The target is a protein from Streptomyces annotated as containing the C-terminal domain of a TetR family transcriptional regulator. Its binding site is a mostly helical surface with aromatic and aliphatic side chains, a short loop and charged residues around the rim.

Target sequence: MDSFAALHQWADSYIASQDMLRGGCTFGSLAAEVVKAEPSHRDAVADGFERWQALFRRGLSKMRERGELRPEADPAALAHLLTAAFQGGALLDQAAEDSTPLRDALYGALAYIESLAVEG

Starting binder: MEESEERSEGKYLALKILIRGMDRAIEYVEDVGFDELGDEEREKALKKASDELVEEMIEEAKEKDIDSELVEKAAAGLRFFLRPLYYFDVQ

Structure prediction before any mutation:
């Protein structure tokens, strides 16, 4: 699904998944450990982040193609934003044992993306 | 080999297995045609994919003697990756 409603449902699904979030880690924390231990593995880390970014980029590109986002919206930049918001928000959520940082990060990213919507 | 080097290699192997799981998840979504499923069918397919792909990851990790804590981290990562596949058109 590739709409503003789908983006909110996706964000809310993580916010609701506190047991899963606190019982494990997202891709980002494992990736950071790998790069610190052996910088030459950075290509594998980049590959993993690209898989995340590609999902968002494809959906956002289709929204722009359908005229839901303004032509100047940049799906690649927005995919970076969403990926960073999730990974960083999840880390803060885990550290605080509180869903507020994740919700704030994801909703902030969504608010910016919605600011690029085509009205009407 | 030293304990810190063994942990570093285990983390790398867990990451590679996780990335392979991500690729398998994308293939699964494309093969099933998630875009053509209703919400109930998508949720069932996502749960099935999550269970099967995580199990495959765990079995590969056991074969490679990867620390169980790292396997759990990779499994969580794959489950989080599967969420966008339900909501976004990947084709």
């Amino acid at each position: 699904m590739d709409s503003f409603a789908a983006l909110h449902q996706w964000a809310d699904s993580y916010i609701a998944s506190q047991d899963m979030l606190r019982g494990g880690c997202t891709f980002g924390s494992l990736a950071a450990e790998v790069v610190k231990a052996e910088p030459s593995h950075r290509d594998a880390v980049a590959d993993g982040f690209e898989r995340w970014q590609a999902l968002f980029r494809r959906g956002l590109s289709k929204m722009r193609e359908r005229g839901e986002l303004r032509p100047e919206a940049d799906p690649a930049a927005l995919a970076h934003l969403l990926t960073a918001a999730f990974q960083g928000g999840a880390l803060l959520d885990q550290a605080a044992e509180d869903s507020t940082p994740l919700r704030d990060a994801l909703y902030g990213a969504l608010a910016y993306i919605e600011s690029l919507a085509v009205e009407g | 080999m030293e304990e810190s080097e063994e942990r570093s290699e285990g983390k790398y192997l867990a990451l590679k297995i996780l990335i392979r799981g991500m690729d398998r998840a994308i293939e699964y979504v494309e093969d099933v045609g998630f875009d053509e499923l209703g919400d109930e069918e998508r949720e069932k397919a996502l749960k099935k994919a999550s269970d099967e792909l995580v199990e495959e990851m765990i079995e590969e990790a056991k074969e490679k003697d990867i620390d169980s804590e790292l396997v759990e981290k990779a499994a969580a990562g794959l489950r989080f990756f599967l969420r966008p596949l339900y909501y976004f058109d990947v084709q």

The binder is a 91-residue minibinder that meets the target with its first and fourth helices. All structures and binding effects described here are computed, not measured. Each step makes substitutions in the incumbent, the best design so far, and is judged against it.

We begin with Pro84→Thr in the fourth helix, where the proline rests against target Trp10, Trp52 and Leu55. In a word, the predicted binding is better. Threonine keeps those neighbours and adds target Phe56, although binder Phe80 loses some contacts. Restoring a backbone NH may relax the helix while keeping the side chain small. Thr84 is carried forward.

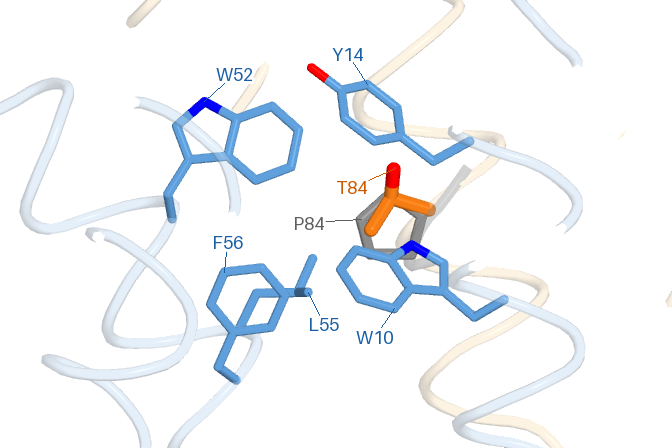
Pro84→Thr near target Trp10, Trp52, Leu55 and Phe56, with the old side chain gray, the new one orange and target residues blue. Each close-up shows one of several predicted models, with close polar atoms joined by dashes; a bond that most other predictions lack is treated as absent in the text.

Next come Lys11→His and Thr84→Phe. The lysine forms a salt bridge with target Glu33, and the threonine sits in the hydrophobic cluster just described. Were the binder to take on both, the predicted result would be a loss of binding. His11 touches Glu33 without the salt bridge, and Phe84 finds no new partners. The ring may crowd the cluster, but the two effects cannot be separated.

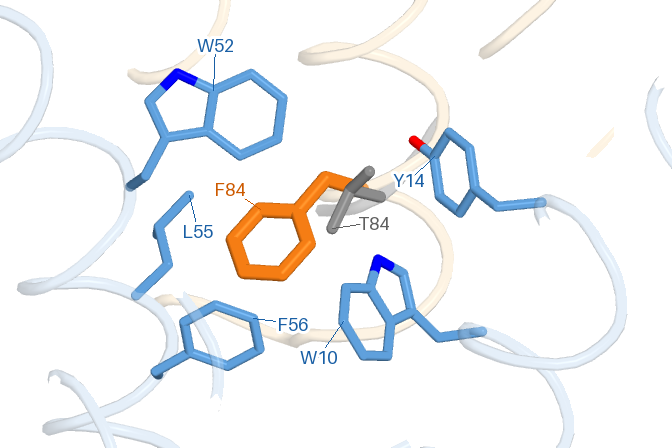
Thr84→Phe among target Trp10, Trp52, Leu55 and Phe56.

Tyr12→His is paired with Phe80→Tyr. Tyr12 lies against target His41 and Ala44, and Phe80 against target Tyr14, Trp52 and Phe86. The computed verdict on binding: steady. His12 gains a hydrogen bond to His41 but leaves Ala44, while Tyr80 keeps only Tyr14. New hydrogen bonds, including those from binder Lys73, may offset the lost packing. The incumbent stays.

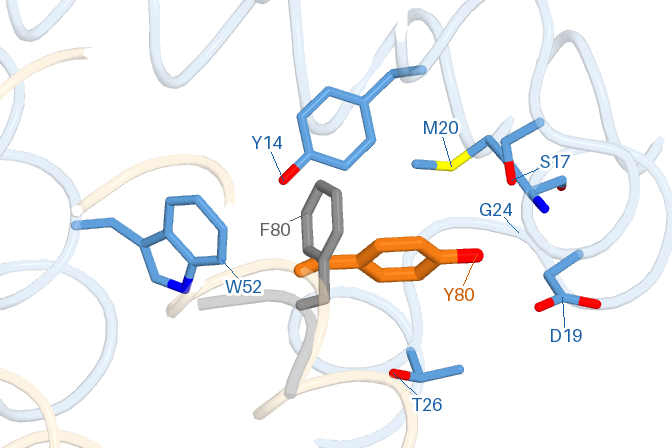
Phe80→Tyr near target Tyr14, Met20, Thr26 and Trp52.

Consider Met22→Ile with Thr84→Ile, where the methionine spans target Phe27, Arg51 and Trp52, and the threonine adjoins that same tryptophan. Predicted affinity is sharply lowered. Ile84 keeps the threonine's neighbours, but Ile22 retains only Arg51. A shorter, branched side chain probably cannot reach the aromatic rings, though Ile84 may share the blame.

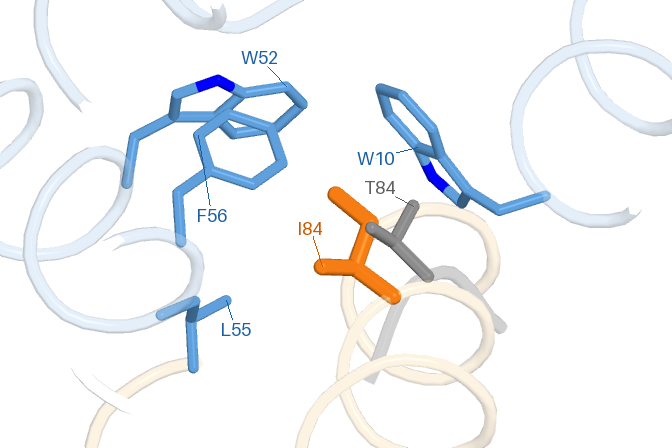
Thr84→Ile beside target Trp10, Trp52, Leu55 and Phe56.

Now Phe80→His is evaluated, replacing the ring that touches target Tyr14, Trp52 and Phe86. The resulting design is predicted to bind more tightly than the incumbent. Histidine hydrogen-bonds to target Tyr14 and the backbone of Met20, and trades Phe86 for contacts with Met20, Leu21 and Thr26. This spot seems to suit a compact side chain that can both pack and make polar contacts. His80 is adopted.

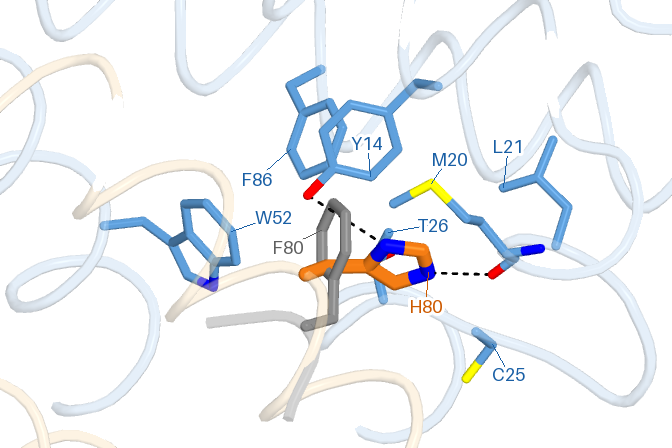
Phe80→His among target Tyr14, Met20, Leu21, Thr26 and Trp52.

Lys11→Met changes the residue that pairs with target Glu33. Summed up in a word, the modelled effect is neutral. Methionine lies along Glu33 and reaches target Leu30, so nonpolar contact apparently makes up for the salt bridge. Exposed charge pairs often contribute little, because water competes for both partners. Lys11 remains.

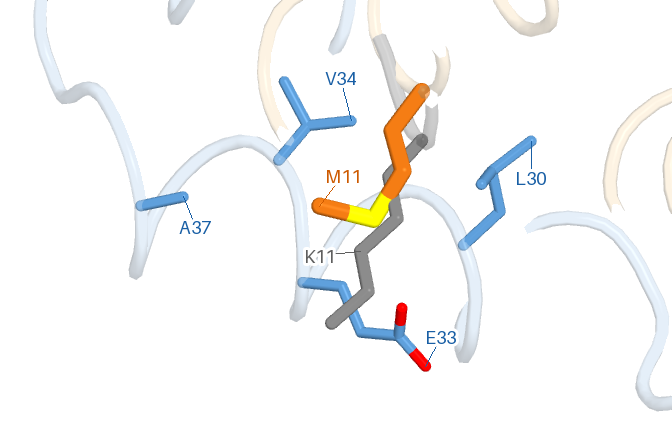
Lys11→Met near target Leu30, Glu33 and Val34.

The next step combines His80→Glu and Gln91→Asn. The histidine bonds to target Tyr14 and Met20, while the terminal glutamine only grazes the target. With both, the binder would show no real change in predicted binding. Glu80 leaves Met20 and hydrogen-bonds to the side chain and backbone of target Thr26, and Asn91 stays peripheral. One polar network seems to replace another of similar value, and neither substitution is kept.

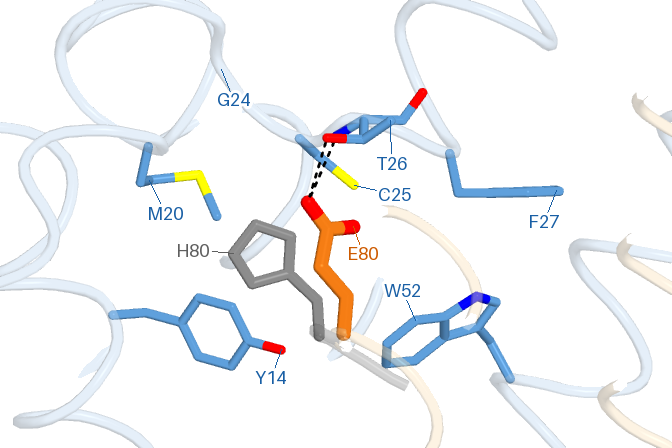
His80→Glu near target Tyr14, Met20, Thr26 and Trp52.

Leu18→Lys comes with Tyr87→Asp. In earlier models Leu18 contacts target Phe27, and Tyr87 covers target Ala6, Gln9 and Trp10. The predicted verdict on binding: greatly worsened. The complex cannot be modelled reliably, so there are no new contacts to read. Placing charges against aromatic surfaces is plausibly costly, but either substitution could be responsible.

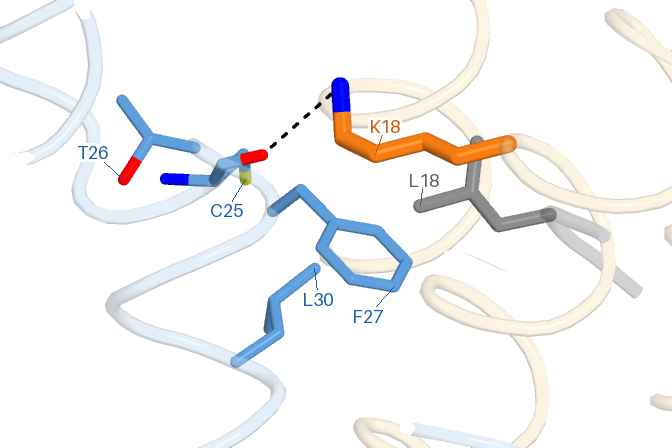
Leu18→Lys near target Cys25, Thr26, Phe27 and Leu30.

Consider Leu70→Ile and Arg83→Ile. The leucine only brushes target Leu30, and the arginine leans on target Tyr14 and Met20. Computed affinity is neither raised nor lowered. Ile70 is just as marginal, and Ile83 gives up the arginine's contacts, merely skimming target Ser13. Both positions appear to bear little load, and the incumbent stands.

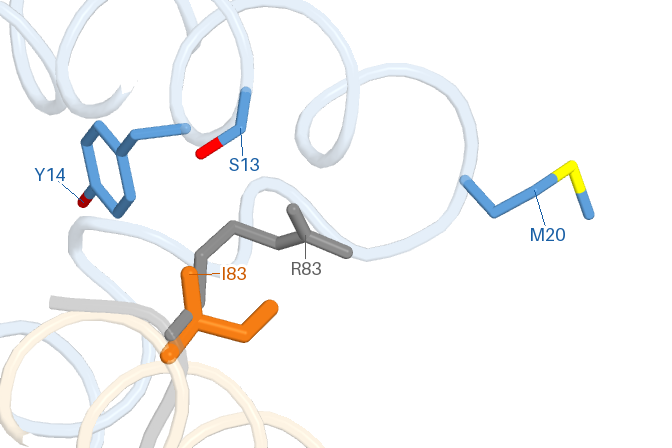
Arg83→Ile near target Ser13, Tyr14 and Met20.

Under evaluation next are Lys11→Leu and His80→Glu, which replace the partner of target Glu33 and the ring bonded to target Tyr14 and Met20. The result is a tighter predicted binder than the incumbent. Leu11 contacts Glu33 and target Val34. Glu80 accepts hydrogen bonds from the backbone of target Thr26 and Phe27, where NH groups at the start of a helix would suit a carboxylate. Neither substitution is tested alone, so the credit belongs to the pair, and both are kept.

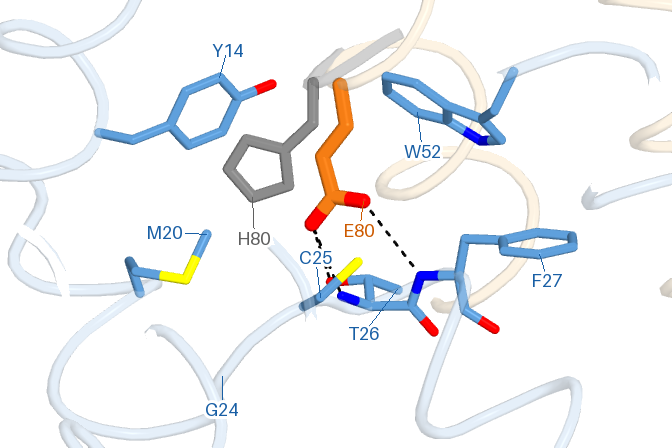
His80→Glu beside target Tyr14, Cys25, Thr26, Phe27 and Trp52.

Arg83→Gln alters a side chain now resting on target Ser13 and Tyr14. The one-word summary of the prediction is neutral. Glutamine keeps Tyr14 and hydrogen-bonds to Ser13, which suggests that the positive charge is dispensable. Arg83 stays.

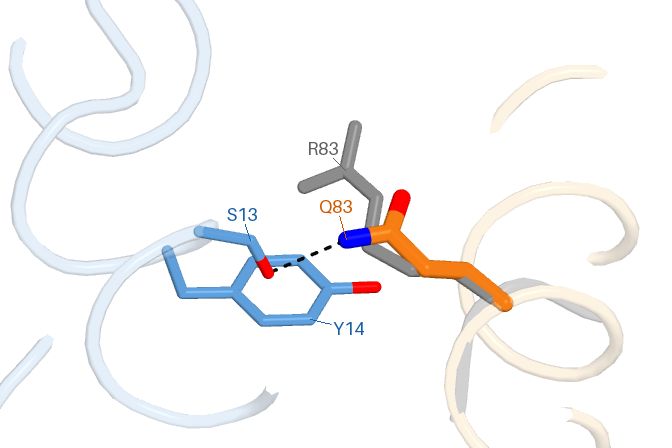
Arg83→Gln beside target Ser13 and Tyr14.

Met22→Pro changes the residue spanning target Phe27, Arg51 and Trp52. Were the binder to take it on, a large loss of binding would be expected. Like isoleucine, proline holds only Arg51, and other contacts shift along the first helix. Losing both aromatic partners is a likely cause, compounded by proline's tendency to distort a helix.

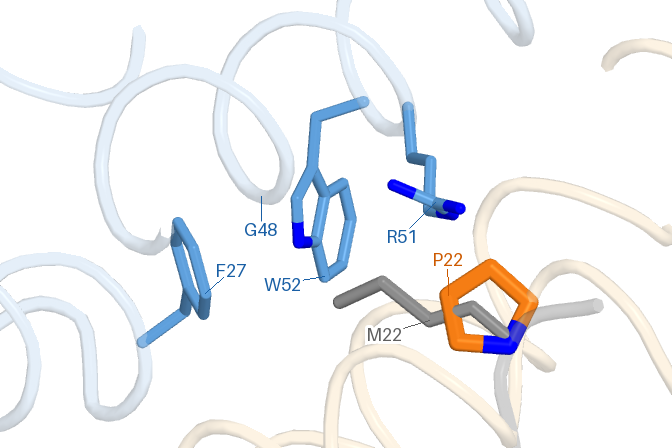
Met22→Pro near target Phe27, Arg51 and Trp52.

Leu11→Val is tried with Glu80→Trp. The leucine touches target Glu33 and Val34, and the glutamate bonds to the backbone of target Thr26 and Phe27. The modelled verdict on binding: worsened. Val11 keeps its neighbours and adds target Leu30, but Trp80 abandons those backbone bonds and lies against target Ser13 and Tyr14. The bulky indole is the likelier culprit, although the pairing leaves that unproven.

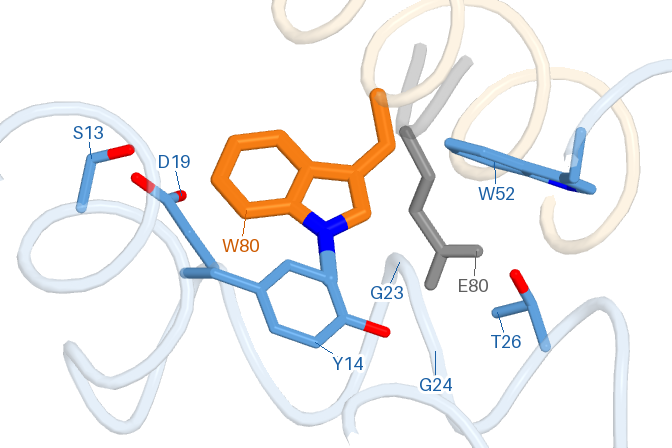
Glu80→Trp near target Ser13, Tyr14, Thr26 and Trp52.

Consider Thr84→Trp, where the threonine now hydrogen-bonds to target Trp10 as well as nestling in the hydrophobic cluster. Predicted affinity is lowered. The indole reaches target Tyr14 and Phe86 but loses Leu55 and the bond to Trp10, while binder Glu80 loses its bond to target Phe27. A large residue here seems to disturb its neighbour, consistent with the earlier phenylalanine result.

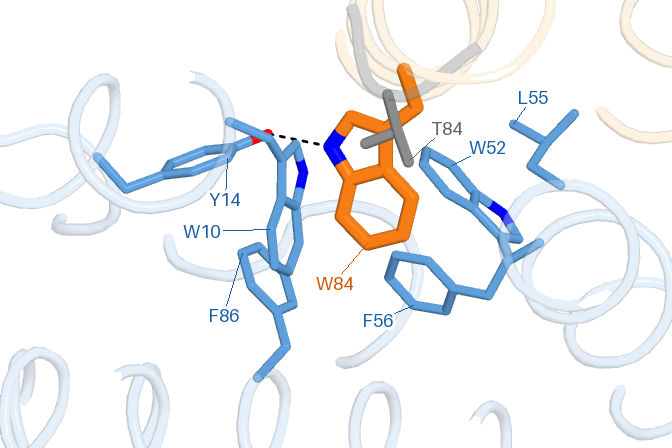
Thr84→Trp among target Trp10, Tyr14, Trp52, Phe56 and Phe86.

Leu15→Trp is evaluated together with Arg83→Gln. Leu15 sits among target Phe27, Val34, Ala44 and Val45, and Arg83 beside target Ser13 and Tyr14. The resulting binder is predicted to be about as tight as the incumbent. Trp15 adds target Leu30, Ala31 and a hydrogen bond to the Ala44 backbone, and Gln83 again bonds to Ser13. However, binder Met22 slips off target Trp52, which may cancel the gains. Neither substitution is retained.

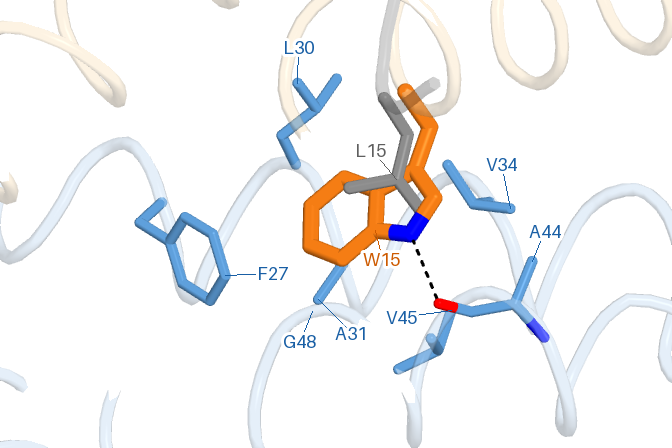
Leu15→Trp among target Phe27, Leu30, Val34, Ala44 and Val45.

Ile19→Leu reshapes a side chain lying across target Asp47, Gly48 and Arg51. In a word, the computed effect is neutral. Leucine exchanges Gly48 for target Ala44, so this shallow surface seems to accept either shape. Ile19 remains.

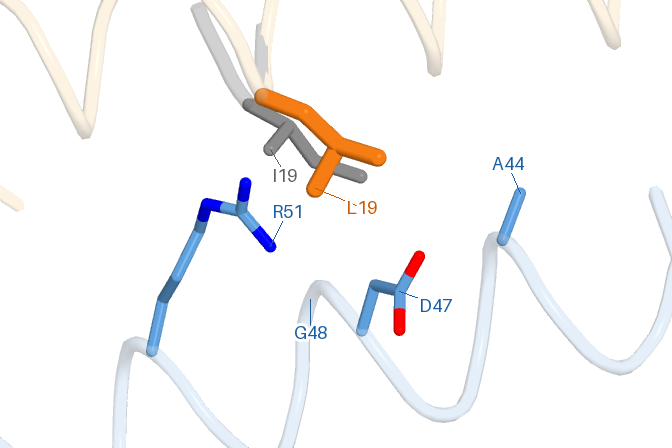
Ile19→Leu near target Ala44, Asp47, Gly48 and Arg51.

Glu43→Ala and Met57→Ile both fall in the third helix, where neither residue makes lasting contact with the target. Were the binder to take them on, the predicted result would be an improvement in binding. The new residues also stay clear of the target, though a backbone hydrogen bond appears between binder Val29 and target Arg58. The contacts do not explain the gain well, and an effect on the binder's own fold is only a guess. Both substitutions are kept.

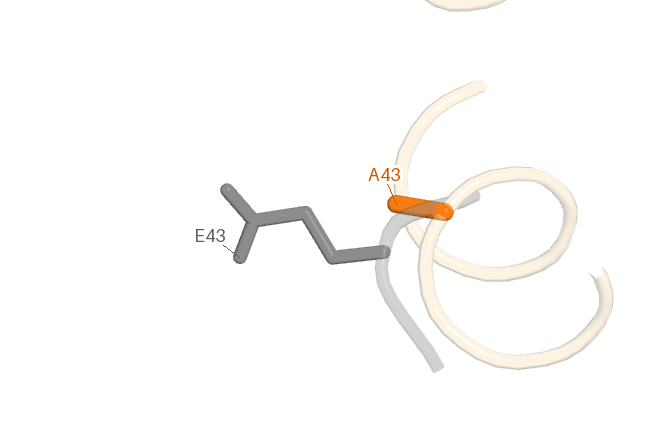
Glu43→Ala, with the old binder laid onto the new pose and no target residue close enough to draw.

This design is the best overall, and its predicted binding is far better than that of the start. It carries Lys11→Leu, Glu43→Ala, Met57→Ile, Phe80→Glu and Pro84→Thr.

Final binder: MEESEERSEGLYLALKILIRGMDRAIEYVEDVGFDELGDEERAKALKKASDELVEEIIEEAKEKDIDSELVEKAAAGLREFLRTLYYFDVQ

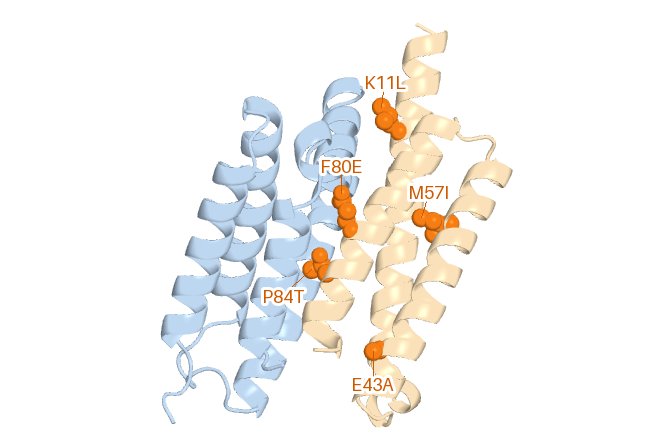
The final complex, with the target pale blue, the binder pale orange and side chains that differ from the start as orange spheres.

For this target, the predictions favor two helices with well-fitted side chains. On the binder's first helix, they favor a long, flexible methionine at 22 to reach target Phe27 and Trp52, with nonpolar residues at 11, 15 and 19. On the fourth, they favor a small threonine at 84 and a modestly sized polar residue at 80, either histidine or glutamate, that can hydrogen-bond to the target backbone. Binder Phe81 and Phe88 cover the surface around target Leu55, and binder Asp23 and Asp89 pair with target Arg51 and Lys62, though none of these is varied.

Position 83 appears tolerant, and the salt bridge from position 11 appears expendable. The predictions argue against proline at 22 and a large ring at 84. With less certainty, because these were tested in pairs, they also disfavor isoleucine at 22 or 84, tryptophan at 80, and charges replacing Leu18 and Tyr87.